User: The target is an XRE family transcriptional regulator from Pseudomonadota: MFKNGMRPVHPGEVLREDFQSEMGFSAAALARALNVSTPTVNNILLERGGVSADMALRLAICLDTTPEFWLNLQTAYELRKAEQEHGDEIAAAVHRLVA
The starting binder is a nanobody: EVQLVESGGGLVQPGGSLRLSCAASGRPIFLFVIAWYRQAPGKGRELVAGINVARDIEYADSVKGRFTISRDNAKNTLYLQMNSLRPEDTAVYYCVAASNFPAGEFGFREGSMDYWGQGTLVTVSS

Predicted complex (target, then binder):
Amino acid sequence: MFKNGMRPVHPGEVLREDFQSEMGFSAAALARALNVSTPTVNNILLERGGVSADMALRLAICLDTTPEFWLNLQTAYELRKAEQEHGDEIAAAVHRLVA
Amino acid sequence: EVQLVESGGGLVQPGGSLRLSCAASGRPIFLFVIAWYRQAPGKGRELVAGINVARDIEYADSVKGRFTISRDNAKNTLYLQMNSLRPEDTAVYYCVAASNFPAGEFGFREGSMDYWGQGTLVTVSS
């Protein structure tokens, strides 16, 4: 049976590695631009919290993305995390609904 | 205005190597699901390899171990290193991108691709 080797990628990793690295802003500078507290930004950057719909709207304006960019990343992370943590249990316990 | 321009195709002998490049413009490449598709003469289009925004990589079974996809965000360029080429790899290779992806899907489905390059021909022949 083939093992899925893909790791979950948190939106905070994308924010750090693709935006912060490229644009060179600090957490404090991003927090000011987003009009939120620095701890709120740090929670995302440190992968302690996810991206809410409110934050996705703020990030989209601030970083010239769509809000869906951030929400889709969040959803993909949660799904892959759940697959890794509980996927085998779920596959063993859940059956296709018979028509 | 997003544009994708492929290069690096050509004629090569079986067992040879080529590296394809796709220069993206208009937006940073890391904002896309980006992939290589190919179309052999008289056949439908098929996925070769792709990179999604979460940095997951997928390869078609027929090219696994022989082809390597990569991207360079600083140069805004996608690459396909093709090794151990076979005659059945002969096709027009397209760089393709989607600016969004459905929730819970890392899909490289043809119907999800918003942007297509002009294609670059790879011919593998003796």
């Amino acid at each position: 049976m083939f093992k899925n080797g893909m790791r979950p990628v948190h939106p905070g990793e994308v924010l750090r590695e693709d935006f912060q690295s490229e644009m060179g802003f600090s957490a404090a500078a991003l927090a000011r631009a987003l009009n939120v507290s620095t701890p709120t930004v740090n929670n995302i950057l440190l992968e302690r919290g996810g991206v809410s719909a409110d934050m996705a709207l703020r990030l989209a304006i601030c970083l010239d993305t769509t809000p869906e960019f951030w929400l889709n990343l969040q959803t993909a992370y949660e799904l892959r995390k759940a697959e890794q943590e509980h996927g085998d249990e779920i596959a063993a316990a859940v059956h296709r609904l018979v028509a | 205005e997003v544009q994708l321009v492929e290069s690096g195709g050509g004629l090569v002998q079986p067992g040879g190597s080529l590296r394809l490049s796709c220069a993206a413009s208009g937006r940073p490449i890391f904002l896309f699901v980006i992939a290589w598709y190919r179309q052999a003469p008289g056949k439908g289009r098929e996925l070769v390899a792709g990179i999604n925004v979460a940095r997951d990589i997928e390869y078609a079974d027929s090219v696994k171990g022989r082809f390597t996809i990569s991207r360079d965000n600083a140069k805004n360029t996608l690459y396909l290193q093709m090794n151990s080429l076979r005659p059945e790899d002969t096709a027009v290779y397209y760089c393709v991108a989607a600016s969004n992806f459905p929730a819970g899907e890392f899909g490289f489905r043809e119907g999800s691709m918003d942007y297509w390059g002009q294609g670059t021909l790879v011919t593998v022949s003796s």
Where do they meet?

Model: On a mostly helical target surface, where F19, F69 and L73 lie among charged residues such as E13, D18 and R80. The binder reaches it with R27, F30 and L31 in CDR1, V53, R55 and D56 in CDR2, and F101 and F106 in CDR3. Numbering is sequential along each chain and follows no antibody scheme. Nothing here is measured; every structure and effect is predicted.

User: Call the best design so far the template. With V53->Y, does the binder become less sticky toward the target?

Model: Yes, it is predicted to be less sticky. Valine rests against target F69 and L73, whereas the tyrosine mutant has no reliable placement. The ring may be too large for this hydrophobic spot.

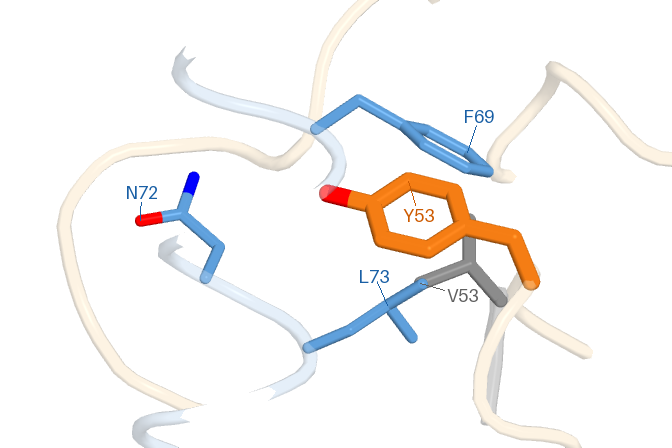
V53->Y near target F69, N72 and L73, with the old side chain gray, the new one orange and target residues blue. These views use one predicted model apiece and draw its polar contacts as dashes; some don't hold up in repeat predictions, and the text doesn't count them.

User: I'm thinking about E105->L. Worth it?

Model: Probably not; binding is predicted to fall. E105 in CDR3 has no lasting target contact and the mutant's binding position is uncertain, so contacts do not explain the loss.

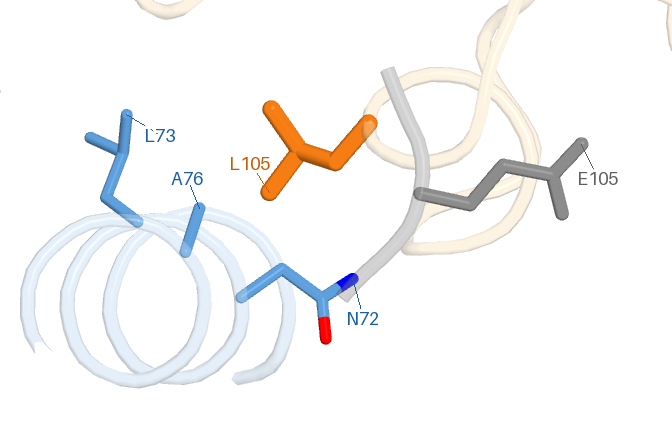
E105->L laid onto the template's pose, near target N72, L73 and A76.

User: Is the R55->S mutant a poorer binder than the template?

Model: Yes, poorer in the prediction. R55 forms salt bridges with target E13 and D18, despite the positive R7 nearby. The mutant finds no convincing fit, perhaps because serine is too short to reach those acids.

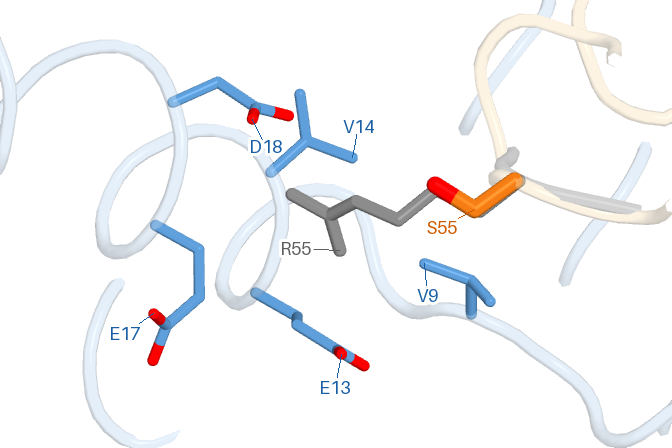
R55->S laid onto the template's pose, near target E13, E17 and D18.

User: Would it bind better or worse after N100->R?

Model: Worse, as modelled. N100 in CDR3 only grazes target T66, and the arginine mutant cannot be placed with confidence. So faint a contact leaves the cause unclear.

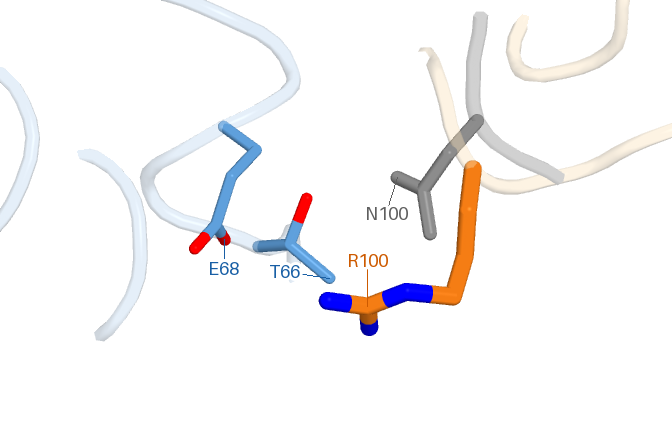
N100->R laid onto the template's pose, near target T66 and E68.

User: Predict the consequence of E58->K for target engagement.

Model: Weaker engagement is expected. This reverses a CDR2 charge with no regular partner on the target. The mutant's docking is uncertain, and the contacts offer no reason.

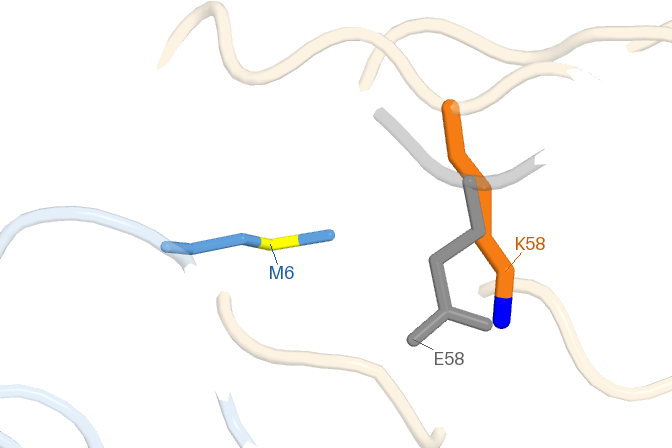
E58->K near target M6.

User: Does the F101->D mutant lose affinity?

Model: Yes, a loss is predicted. F101 lies against target N72 and A76, and its backbone hydrogen-bonds to N72. No dependable arrangement emerges with aspartate, whose short, charged side chain probably cannot replace the ring's packing.

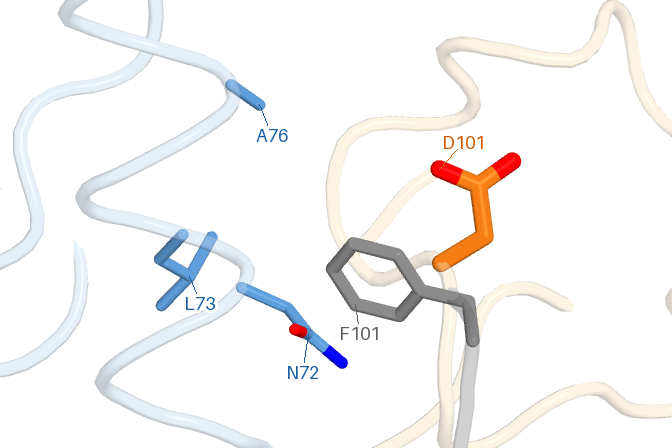
F101->D near target N72, L73 and A76.

User: With V53->F + F101->Y, does the binder become less sticky?

Model: Yes, less sticky by prediction. The original residues cover target F69, L73, N72 and A76, while the mutant has no clear placement. Crowding at 53 would agree with V53->Y, but the added hydroxyl at 101 could also matter.

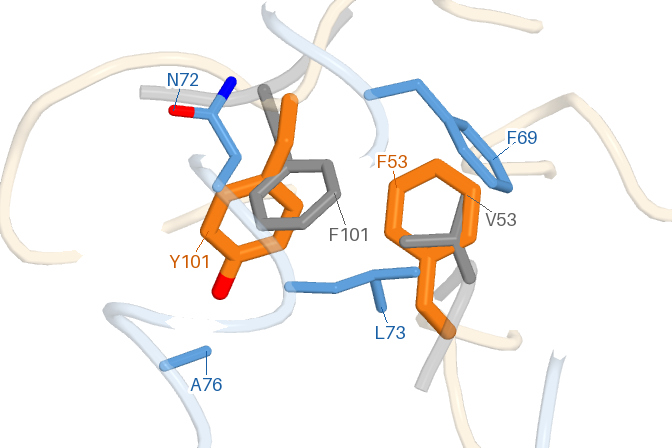
V53->F + F101->Y laid onto the template's pose, near target F69, N72, L73 and A76.

User: Is V53->P worth a try?

Model: Probably, yes. A large gain in binding is predicted, and this mutant becomes the template. Proline keeps valine's contact with target F69 but drops L73, so extra packing at this position is not the explanation. Its compact ring may hold CDR2 in a suitable shape.

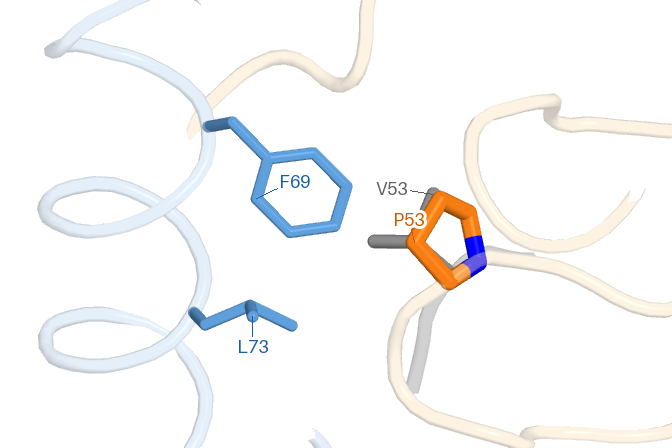
V53->P near target F69 and L73.

User: Is the A54->I mutant a poorer binder than this template?

Model: No, it is computed to be about equivalent. A54 in CDR2 only brushes target V9 and L73. Isoleucine packs against L73 and R80, and binder R55 is no longer close to target R7. These changes bring no clear net benefit, and the template keeps alanine.

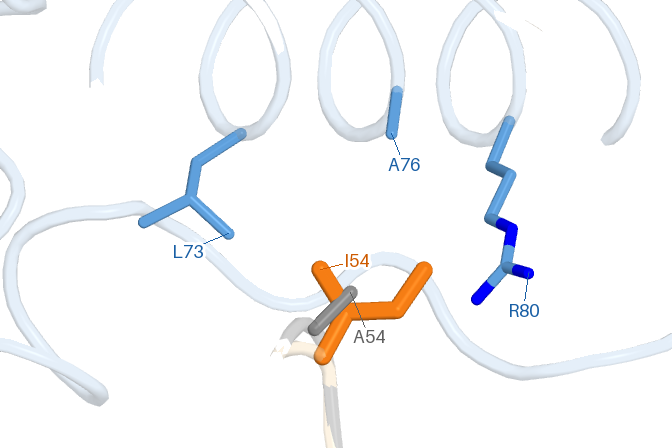
A54->I near target L73, A76 and R80.

User: Better or worse binding after R55->H?

Model: Neither; predicted binding is similar, so R55 stays. Histidine trades the salt bridges to target E13 and D18 for a hydrogen bond to D18 and packing against V14, while binder D56 loses touch with target M6. Keeping a link to D18 and avoiding repulsion from R7 may offset the losses.

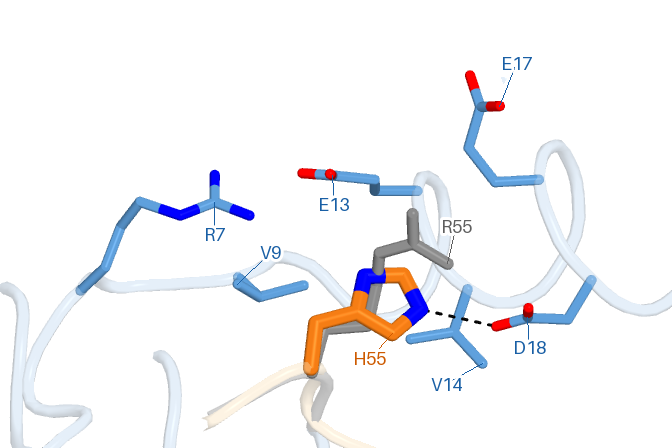
R55->H near target R7, E13, V14 and D18.

User: What does F30->K + A103->N do to target engagement?

Model: Much weaker engagement is predicted. F30 lies across target D18, F19 and E22. Lysine retains F19, hydrogen-bonds to the D18 backbone and pairs with E22, but binder L31 loses its own F19 contact. In CDR3, residue 103 just skims target N72 either way. New polar links may be poor substitutes for aromatic packing, though neither mutation is isolated.

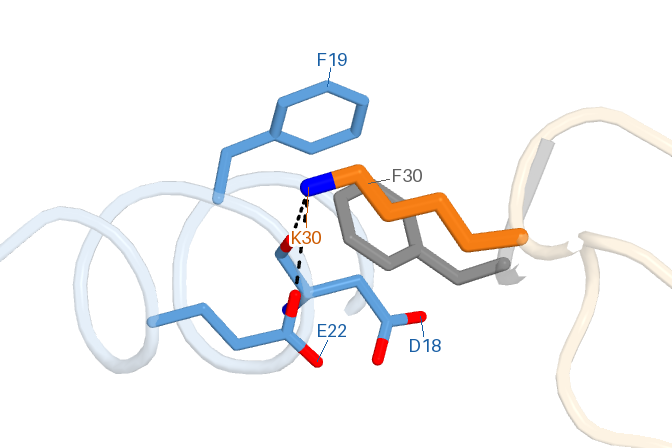
F30->K near target D18, F19 and E22.

User: Does F30->N + F106->I lose affinity?

Model: Yes, a large loss is expected. In the template, F30 covers target D18, F19 and E22, and F106 meets target M6 and L79. With both rings gone there is no trustworthy fit, and either change could be responsible.

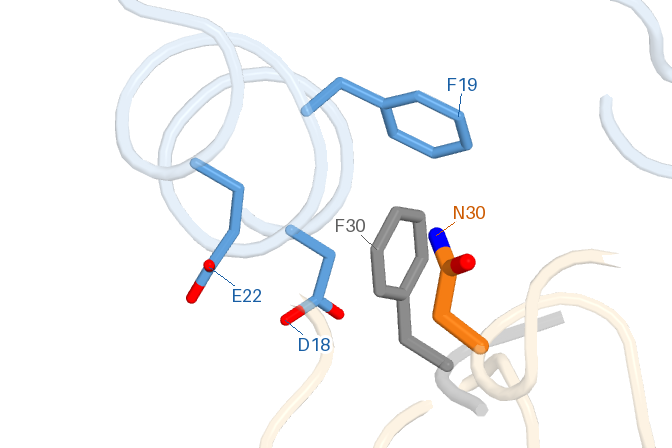
F30->N near target D18, F19 and E22.

User: Does A103->S make the binder less sticky?

Model: No, about equally sticky as modelled. Serine grazes target N72 as alanine does, so its hydroxyl seems to add little. Binder F106 gains contact with target A76, but the template is unchanged.

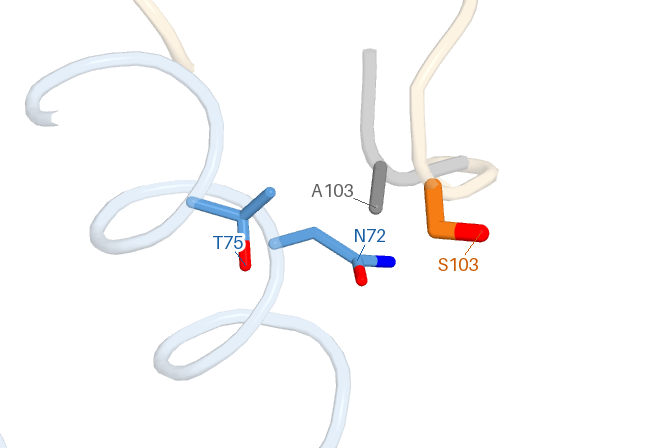
A103->S near target N72 and T75.

User: How about A54->K + E105->D? Worth it?

Model: Probably not; binding is predicted to fall sharply. Where alanine lightly touches target V9 and L73, lysine reaches A76 and brings a positive charge close to R80. Binder residue 105 goes from no steady contact to brushing target N4. Repulsion from R80 is a plausible cause, though the pair leaves it unproven.

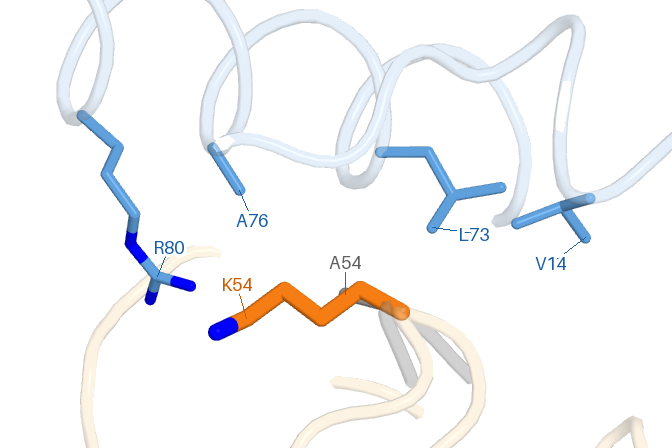
A54->K near target L73, A76 and R80.

User: Is the F106->P mutant a poorer binder than the template?

Model: No, it is predicted to bind better and becomes the template, with P53 retained. Proline keeps the contact with target M6 and gives up L79, while binder F101 gains packing against target A76. A stiffer CDR3 may seat F101 more snugly.

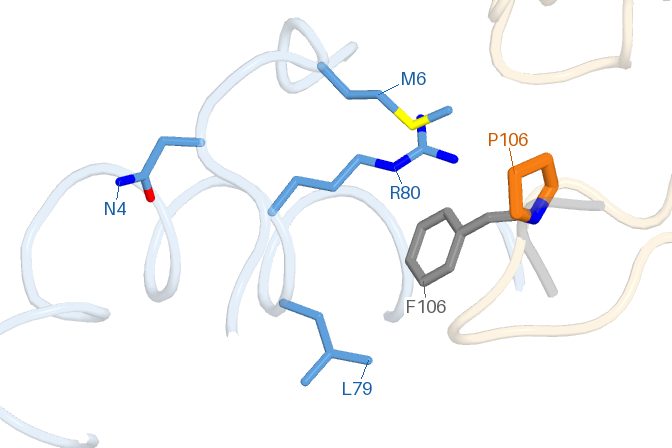
F106->P near target M6, L79 and R80.

User: Would binding be better or worse after P53->E?

Model: Far worse, the prediction suggests. Proline sits against target F69, and the glutamate mutant has no reliable docking. It probably both loosens the loop and puts a charge against a hydrophobic surface.

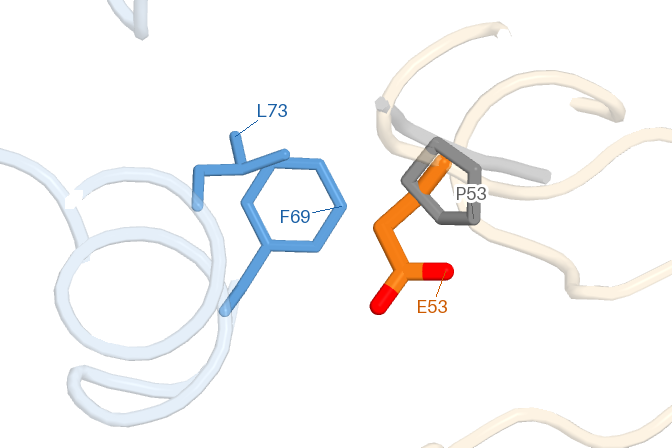
P53->E near target F69 and L73.

User: Predict the effect of A54->D + F101->V on engagement.

Model: Far weaker engagement is expected, with no well-defined complex. A54 lightly touches target V9, L73 and R80, while F101 spans N72, L73 and A76. Aspartate may be costly to bury and valine may cover too little, but their effects cannot be separated.

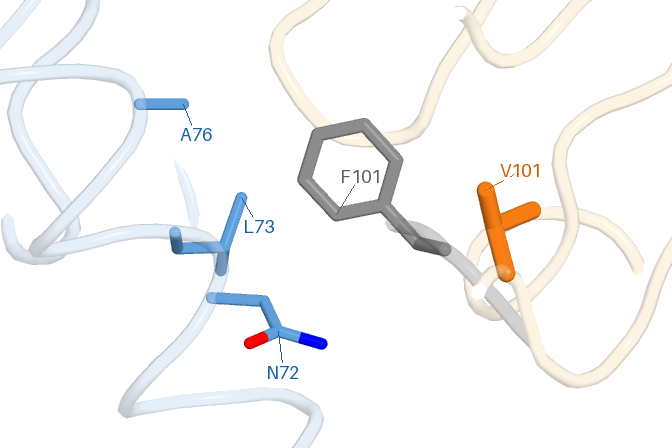
F101->V laid onto the template's pose, near target N72, L73 and A76.

User: Does the F30->M mutant lose affinity?

Model: Yes, computed affinity drops. Methionine keeps the contacts with target D18 and F19 but loses E22. A flexible hydrophobic chain apparently covers this helix less well than a flat ring.

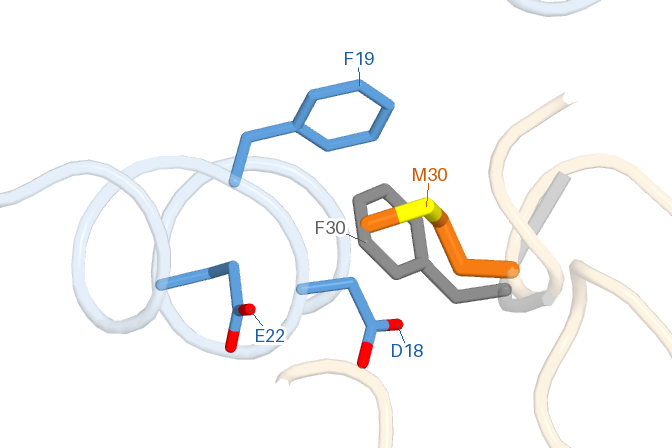
F30->M near target D18, F19 and E22.

User: With A54->I + G111->E, does the binder become less sticky?

Model: No, it is predicted to be stickier, and both mutations join the template. Isoleucine turns alanine's light touches on target V9 and R80 into packing, while residue 111 in CDR3 has no steady target contact before or after. Binder R27 adds packing against target D64, and binder R55 loses both its E13 contacts and its closeness to R7 on the target. A54->I alone makes little difference on the earlier template, so the gain may depend on E111, on P106 being present, or on the combination.

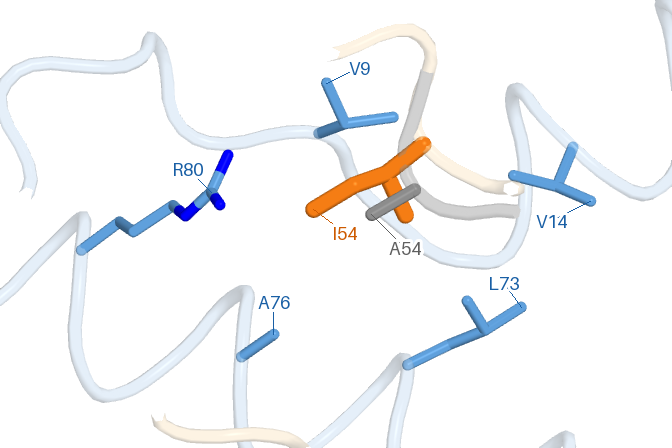
A54->I near target V9, L73 and R80.

User: Which design ranks highest overall?

Model: The one carrying V53->P + A54->I + F106->P + G111->E. It is predicted to bind far better than the start, and its interface is modelled with confidence.

Its sequence is: EVQLVESGGGLVQPGGSLRLSCAASGRPIFLFVIAWYRQAPGKGRELVAGINPIRDIEYADSVKGRFTISRDNAKNTLYLQMNSLRPEDTAVYYCVAASNFPAGEPGFREESMDYWGQGTLVTVSS

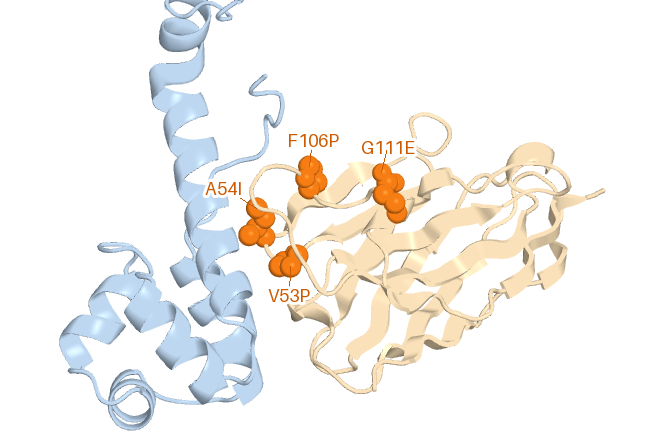
The whole final complex, with the target pale blue, the binder pale orange and side chains that differ from the start as orange spheres.

User: So what does this target want from a binder?

Model: The predictions favor phenylalanine at binder position 30, across target D18, F19 and E22, and at 101, across N72, L73 and A76. Binder L31 adds hydrophobic contact with target F19 and F69. Proline is favored at 53, against target F69, and at 106, possibly for loop shape. Isoleucine at 54 fits against target V9 and R80, with a gain seen only alongside E111 and P106.

Polar links complete the modelled interface. Binder R27 pairs with target D64, and binder D56 with target R80. Target D18 takes salt bridges from binder R55 and framework R71, plus a hydrogen bond from framework N73. Position 55 seems to need a polar side chain that reaches D18, as arginine and histidine both do.

The predictions argue against a bulky aromatic or an acid at 53, serine at 55, and removing the ring at 30 or 101. Charge at 54 is suspect, though only from paired mutations. E58->K, N100->R and E105->L also lower predicted binding, so a position with little target contact is not necessarily free to change.